Q: What is the target?

A: A coil-containing protein from an unclassified Caudoviricetes virus, possibly just one domain of it.

Q: The binder is a nanobody, and both chains are numbered sequentially. The target reads: MTKHRHYDLIVAKAANMDLVVFIKLGDQWQVTGCHDNQVINIASHYDYFLCLHQHKEACLHWLKGGEIECLEGGTWLPFRRSHEWKKEAAVMNPTTKIRIKPKKEKRWIAYNRTTGSTYGTFDTKEVCEGYHPEHQHIEIEAEV

The starting nanobody reads: EVQLVESGGGLVQAGGSLRLSCVASGITIRYHFMAWYRQPPGNERDWVATINDEETNYADSVKGRFTVSRDNAKNTLYLQMNSLEPEDTATYYCWDLNYDIWGQGTLVTVSS

Predicted starting complex, target first:
Amino acid sequence: MTKHRHYDLIVAKAANMDLVVFIKLGDQWQVTGCHDNQVINIASHYDYFLCLHQHKEACLHWLKGGEIECLEGGTWLPFRRSHEWKKEAAVMNPTTKIRIKPKKEKRWIAYNRTTGSTYGTFDTKEVCEGYHPEHQHIEIEAEV
Amino acid sequence: EVQLVESGGGLVQAGGSLRLSCVASGITIRYHFMAWYRQPPGNERDWVATINDEETNYADSVKGRFTVSRDNAKNTLYLQMNSLEPEDTATYYCWDLNYDIWGQGTLVTVSS
């Protein structure tokens, strides 16, 4: 006899009814999202993914093609895994720190070379120059 | 007996609107993950829209034109289809993920 394709997933969900269940429909991952602890039929022909509730937002972002990071030894590293669920996945571990990769944008600051003061940030060089025409104008990467 | 029964299909001109209904009996669909699928003539079933307790999601081809909703008092799932195009021609099916059951389908034909 062969095991159900999703045997480990079914066992994990049965052992923790608070786990979040995702399903892939039409190339889009979606939260099945139902009432808490709701039983869901797991059929062998669909793709599923599970995560702890604490990881729901990051996991969904990642399943939809977004970037997430795991904290490893004090450093945030890209999470580079297939979307095939495994019971050992980081999203099944409550001690793992996972975040949506911070968005970085180009911004501008004005810098007074004489005093060391900085002013900003500004969305464009032109706006920065408008407020502080006599200072140095520096492009930076900022988290938003 | 557990059933999903779709209705509201028919012939409509391009640019027109239709509202499909899916009445559930033998189960309560409140809080369920429900979906609409469609099967164009000679093709496979394609996902159209989903609704759960938190959100709705749409296939890119129908986003902005179709709206899925549910009336828990009537135990009924709806699909409002606006700005219909000939490529929307298909048999539309209601699906309940929680019980993995399908309705019989309702045919929508969009003429140019």
């Amino acid at each position: 006899m062969t095991k159900h394709r999703h045997y480990d997933l079914i066992v994990a969900k049965a052992a923790n009814m608070d786990l979040v269940v995702f399903i892939k429909l039409g190339d889009q991952w979606q939260v099945t999202g139902c009432h808490d602890n709701q039983v869901i039929n797991i059929a062998s022909h669909y793709d599923y993914f599970l995560c702890l509730h604490q990881h729901k937002e990051a996991c969904l972002h990642w399943l939809k093609g977004g970037e997430i990071e795991c904290l490893e030894g004090g450093t945030w590293l890209p999470f580079r895994r297939s979307h095939e669920w495994k019971k050992e996945a980081a999203v099944m571990n409550p001690t793992t720190k996972i975040r949506i990769k911070p968005k970085k944008e180009k911004r501008w600051i004005a810098y007074n070379r004489t005093t060391g003061s900085t002013y900003g940030t500004f969305d464009t060089k032109e706006v920065c120059e408008g407020y502080h025409p006599e200072h140095q104008h520096i492009e930076i990467e900022a988290e938003v | 007996e557990v059933q999903l029964v779709e209705s509201g299909g028919g012939l409509v001109q391009a640019g027109g609107s239709l509202r499909l209904s899916c009445v559930a009996s033998g189960i309560t669909i409140r809080y369920h993950f429900m979906a609409w699928y469609r099967q164009p003539p000679g093709n496979e079933r394609d996902w159209v829209a989903t609704i759960n307790d938190e959100e709705t999601n749409y296939a890119d081809s129908v986003k902005g034109r179709f709206t899925v909703s549910r009336d828990n008092a009537k135990n009924t799932l709806y699909l409002q289809m606006n700005s219909l195009e000939p490529e929307d021609t298909a048999t539309y099916y209601c699906w309940d993920l929680n019980y993995d059951i399908w309705g019989q389908g309702t045919l929508v034909t969009v003429s140019s």

Where is the site?

A: Mainly on the target's strands and loops from Ile23 to Tyr46, beside helical Lys56 and Lys64. All structures and binding effects here are computed, not measured. Each design edits the template, the best binder so far.

Q: Can you tell me whether Phe33Leu/Tyr99Ser improves or worsens binding?

A: Neither; the prediction looks neutral. In CDR1, Phe33 lies against target Ile23, Leu25, Gln30, Val31 and Thr32, while leucine reaches only Thr32. New contacts from binder Glu54 and Glu55 to Val31 may compensate. CDR3 position 99 makes no lasting contact either way.

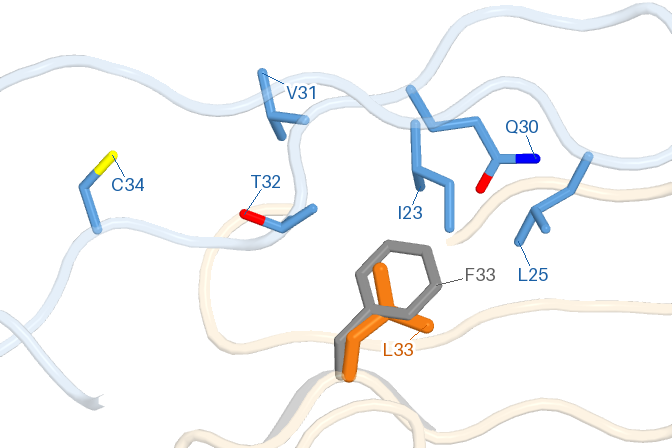
Phe33Leu near target Ile23, Leu25 and Thr32, with the old side chain gray, the new orange and the target blue. These views use one predicted model apiece and draw its polar contacts as dashes; only those that persist from model to model count as bonds in the text.

Q: Would Phe33Asp/Asn57Gln tighten or loosen the grip?

A: Loosen it greatly, by prediction, leaving no reliable pose. Aspartate puts charge by a partly greasy patch, and glutamine lengthens a CDR2 side chain resting on target Gln30. Either could be responsible.

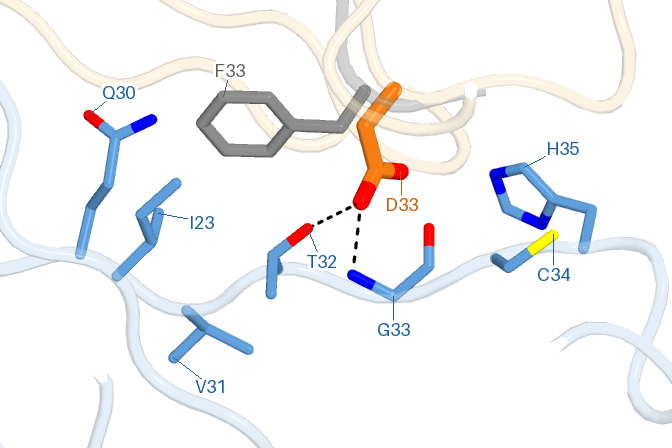
Phe33Asp near target Ile23, Val31 and Thr32.

Q: What's the verdict on Phe33Lys/Tyr58Ser?

A: Very unfavourable, with much weaker predicted binding and no convincing placement. Binder Tyr58 bonds to target Gln28 through its backbone, which serine could also do, so burying lysine's charge is a plausible, unproven cause.

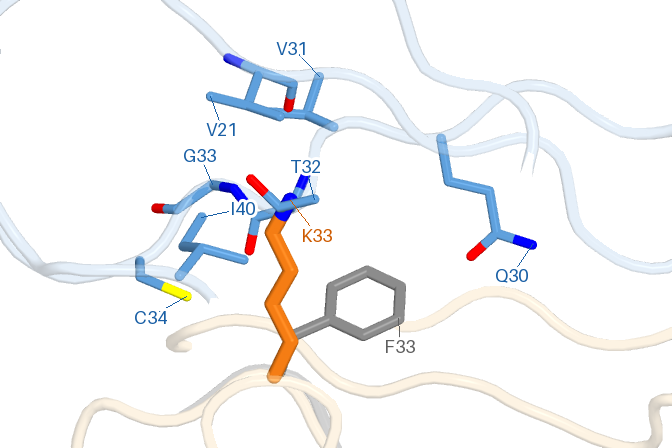
Phe33Lys, laid onto the template's pose, near target Val31, Thr32 and Ile40.

Q: If Asp53Glu/Asn57Lys were made, would it lose grip?

A: Yes, its modelled grip loosens. Either acid at 53 only grazes target Gly33. Lys57 keeps the Gln30 contact but sits near target Lys64, suggesting repulsion.

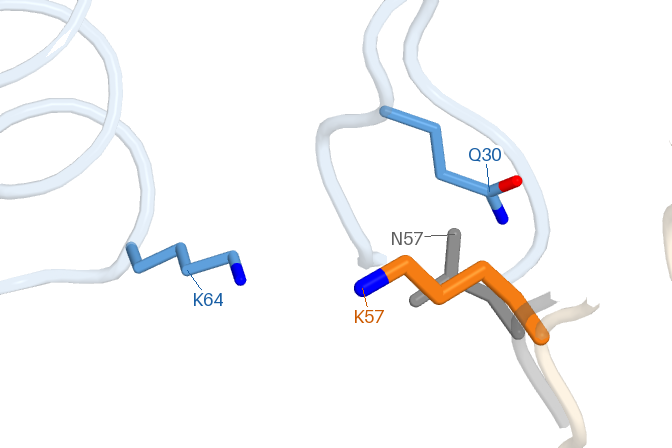
Asn57Lys beside target Gln30 and Lys64.

Q: Could Phe33Leu/Asn57Asp boost binding?

A: No, predicted binding drops sharply, and the pose becomes uncertain. Leu33 is tolerated alongside Ser99, so suspicion falls on Asp57, which lacks asparagine's hydrogen-bond donor for target Gln30.

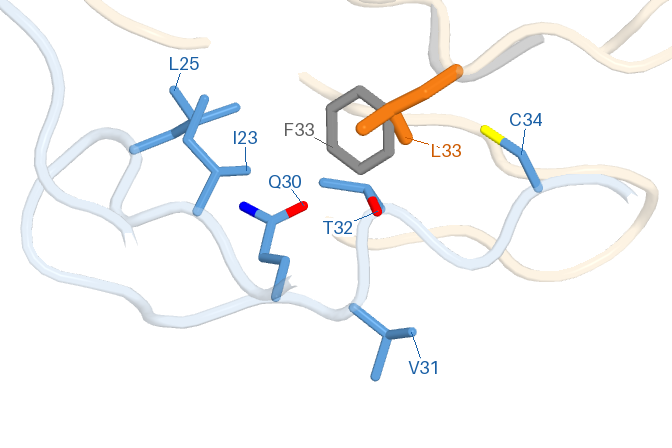
Phe33Leu, laid onto the template's pose, near target Ile23, Leu25 and Gln30.

Q: Tighter or looser after Tyr31His/Asp100Thr?

A: Tighter in the model, so this becomes the template. Histidine rests on target His35 as tyrosine does. In CDR3, threonine adds a hydrogen bond to the existing contact with target Asn41. Binder Glu54 and Glu55 also gain Val31 contacts, and Glu55 a salt bridge to Lys64. Neither edit can take sole credit.

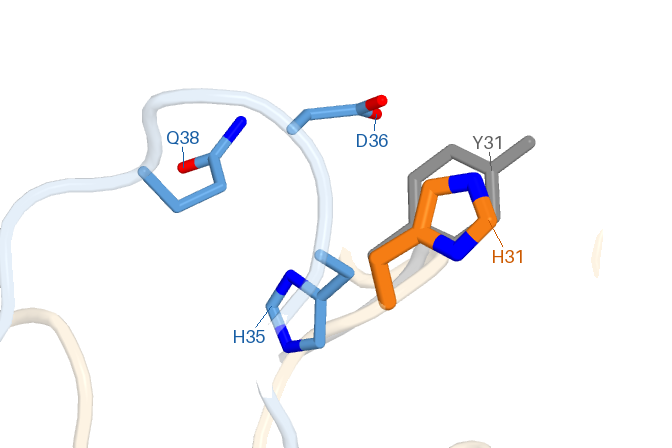
Tyr31His near target His35, Asp36 and Gln38.

Q: Does Phe33Gly improve or worsen binding?

A: It improves predicted binding and is carried forward. The ring's broad packing shrinks to a brush with target Thr32, and Glu55 loses its salt bridge, while binder Asn52 gains contact with target Gly33. The contacts hardly explain the gain; perhaps removing bulk lets the loops settle.

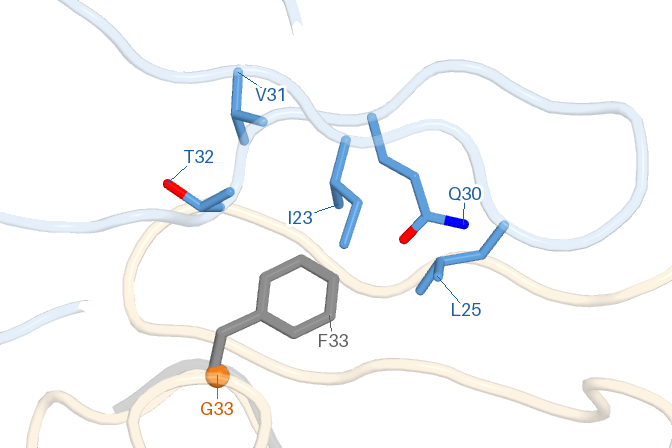
Phe33Gly near target Ile23, Leu25 and Thr32.

Q: Would Glu54Leu/Glu55Gln tighten or loosen the grip?

A: Loosen it severely in the prediction, with no dependable pose. Both CDR2 glutamates touch target Val31, and Glu54 pairs with Lys56. Removing both charges beside the target's lysines probably costs attraction.

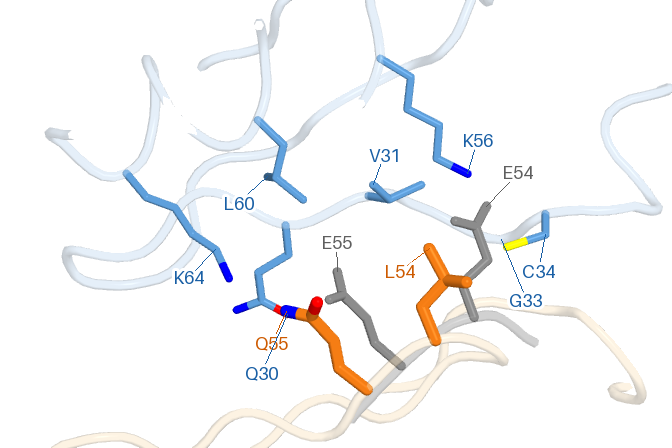
Glu54Leu/Glu55Gln near target Val31, Lys56 and Lys64.

Q: What's the verdict on His31Tyr/Tyr99Leu?

A: Favourable: computed binding improves, making this the template. The restored Tyr31 keeps histidine's backbone bond to target Gln38. Position 99 trades packing on Val39 for a light touch on Asn41, and binder Asn52 and Glu54 lose some packing. These contacts leave the gain unexplained.

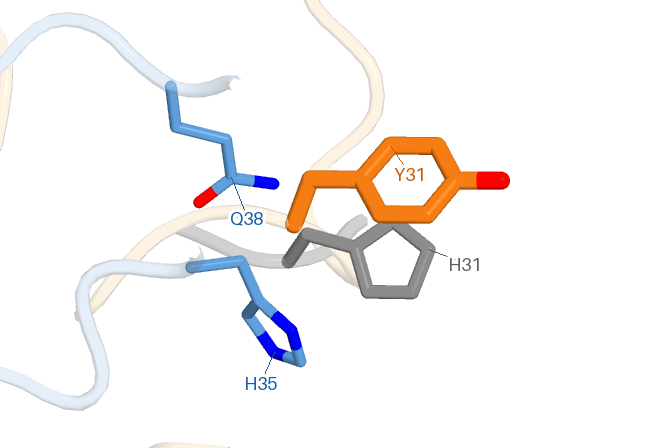
His31Tyr beside target His35 and Gln38.

Q: Would a Thr50Lys/Ala59Gly variant lose grip?

A: Yes, heavily, by prediction, and no trustworthy pose remains. In CDR2, Thr50 nestles against target Gln30 and hydrogen-bonds to it, a spot that long, charged lysine probably fits poorly. Ala59 only skims Gln28, though glycine could loosen the backbone.

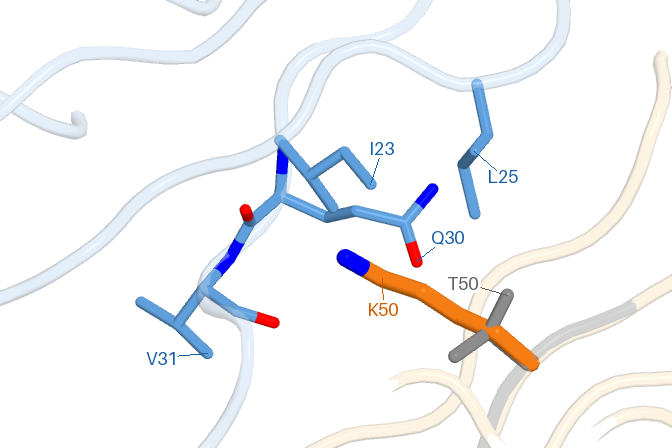
Thr50Lys, laid onto the template's pose, near target Leu25 and Gln30.

Q: Could Glu55Thr boost binding?

A: No, predicted binding stays level, and the template stands. Threonine gives up glutamate's bond to the target Val31 backbone and most of its packing there. A new bond from binder Asn52 to the Thr32 backbone may offset that.

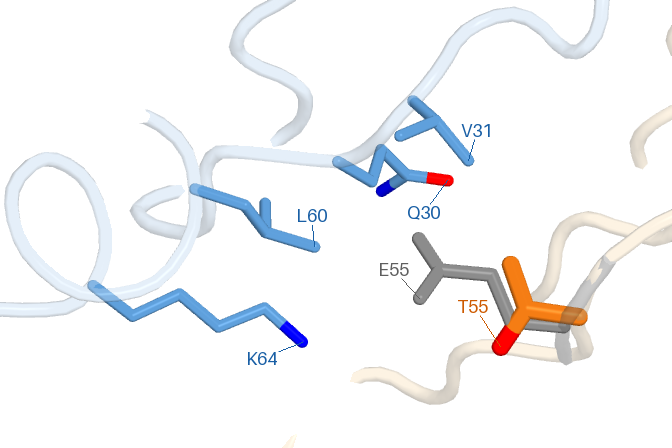
Glu55Thr near target Val31, Leu60 and Lys64.

Q: Tighter or looser after Glu55Phe/Tyr58Trp?

A: Much looser, as modelled. Phe55 leaves target Val31 for Gln30, binder Glu54 also loses Val31, and Trp58 keeps the backbone bond to Gln28. Since Thr55 sheds the Val31 bond harmlessly, added bulk at either position seems the likelier problem.

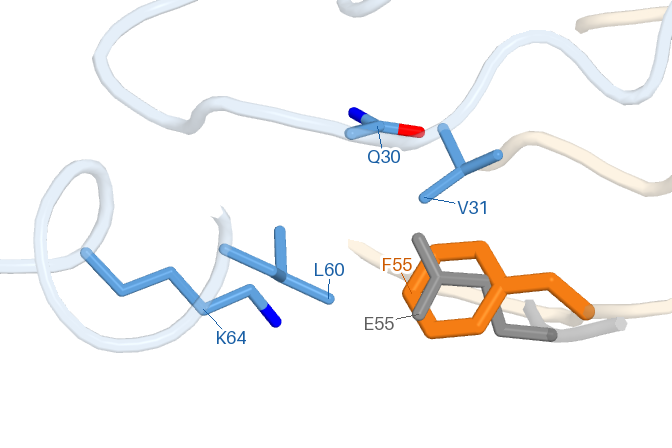
Glu55Phe near target Gln30, Val31 and Lys64.

Q: Does Asn98Tyr improve or worsen binding?

A: It worsens predicted binding greatly. In CDR3, Asn98 bonds to the backbones of target Val39 and Asn41. Tyrosine loses the Val39 bond and leans on His35 and Asn41, while binder Leu97 leaves Ile40 and Glu55 loses its Val31 bond. The ring may shift the binder's seating.

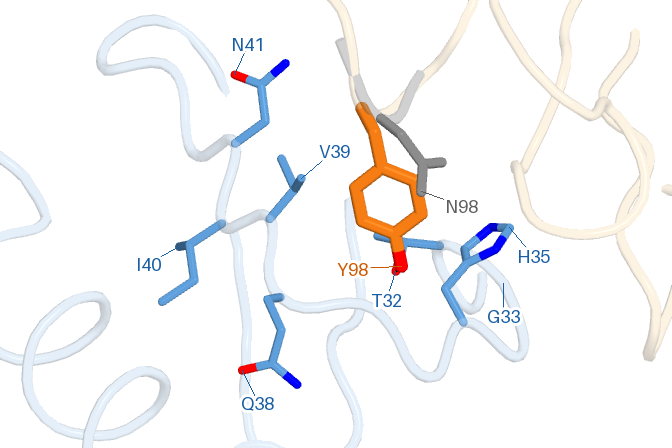
Asn98Tyr near target His35, Val39 and Asn41.

Q: Would Tyr31Trp/Thr50Asp tighten or loosen the grip?

A: Loosen it drastically, the model suggests, with no credible pose. Tryptophan enlarges the residue bonded to target Gln38, and aspartate puts charge where threonine bonds to Gln30. Their effects can't be separated.

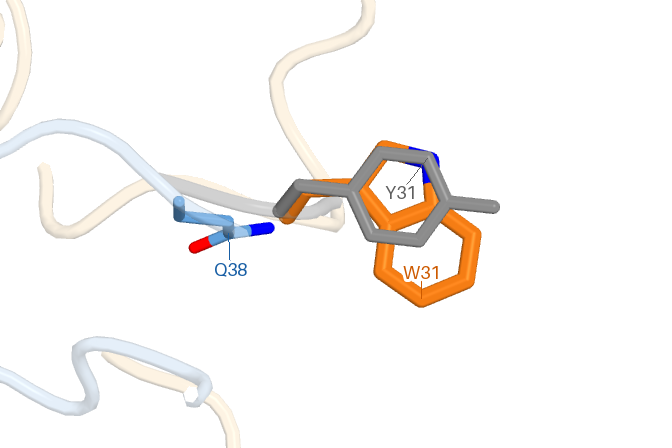
Tyr31Trp, laid onto the template's pose, beside target Gln38.

Q: What's the verdict on Asn98Leu?

A: Neutral; predicted binding is unchanged, and so is the template. Like tyrosine, leucine loses the Val39 bond and Leu97's Ile40 contact. But it keeps the backbone pairing with target Asn41 and tucks against Cys34, Gln38 and Ile40, which apparently compensates.

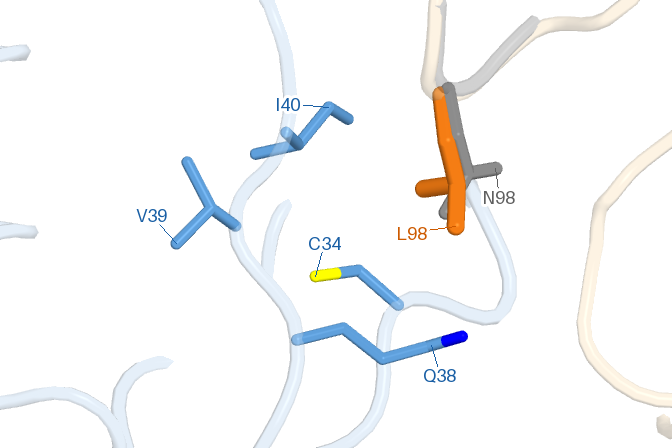
Asn98Leu near target Cys34, Gln38 and Ile40.

Q: Would an Asn52Gln/Asn98Asp variant lose grip?

A: Yes, its predicted grip weakens greatly, and its placement is unresolved. The two asparagines bond to the target backbone at Val31 and Val39. Glutamine may overreach, and aspartate may put charge against backbone oxygens.

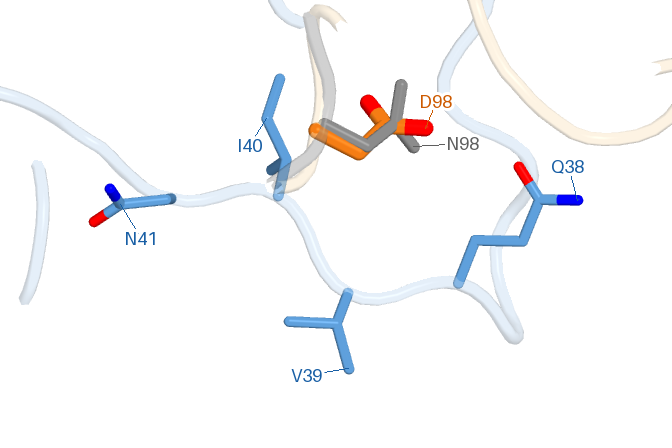
Asn98Asp, laid onto the template's pose, near target Val39 and Asn41.

Q: Which design is best overall?

A: The one carrying Phe33Gly/Tyr99Leu/Asp100Thr, predicted with a confident interface to bind far better than the start: EVQLVESGGGLVQAGGSLRLSCVASGITIRYHGMAWYRQPPGNERDWVATINDEETNYADSVKGRFTVSRDNAKNTLYLQMNSLEPEDTATYYCWDLNLTIWGQGTLVTVSS

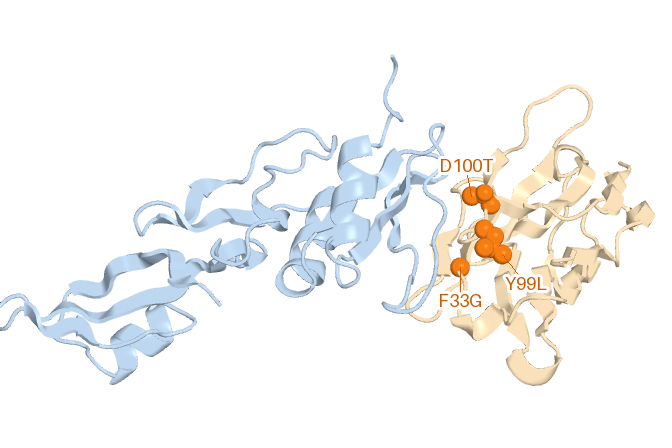
The final complex, with the target pale blue, the binder pale orange and changed side chains as orange spheres.

Q: What does this target want from a binder?

A: The predictions favor compact, neutral polar residues in CDR2: Thr50 and Asn57 at target Gln30, and Asn52 at the Val31 backbone, with acidic Glu54 facing Lys56. Binder Trp47 and Trp95 cover target Leu25, and Leu97 meets Ile40, though none of these is varied. Binder Tyr31 and Tyr58 contribute backbone bonds. At target Asn41, the predictions favor Thr100 and backbone pairing from asparagine or leucine at 98. Position 33 does best as glycine, and 55 tolerates threonine.

They disfavor tyrosine at 98 and, judging only from paired edits, charge at 33, 50, 57 or 98, extra bulk at 55 or 58, and removing both CDR2 glutamates.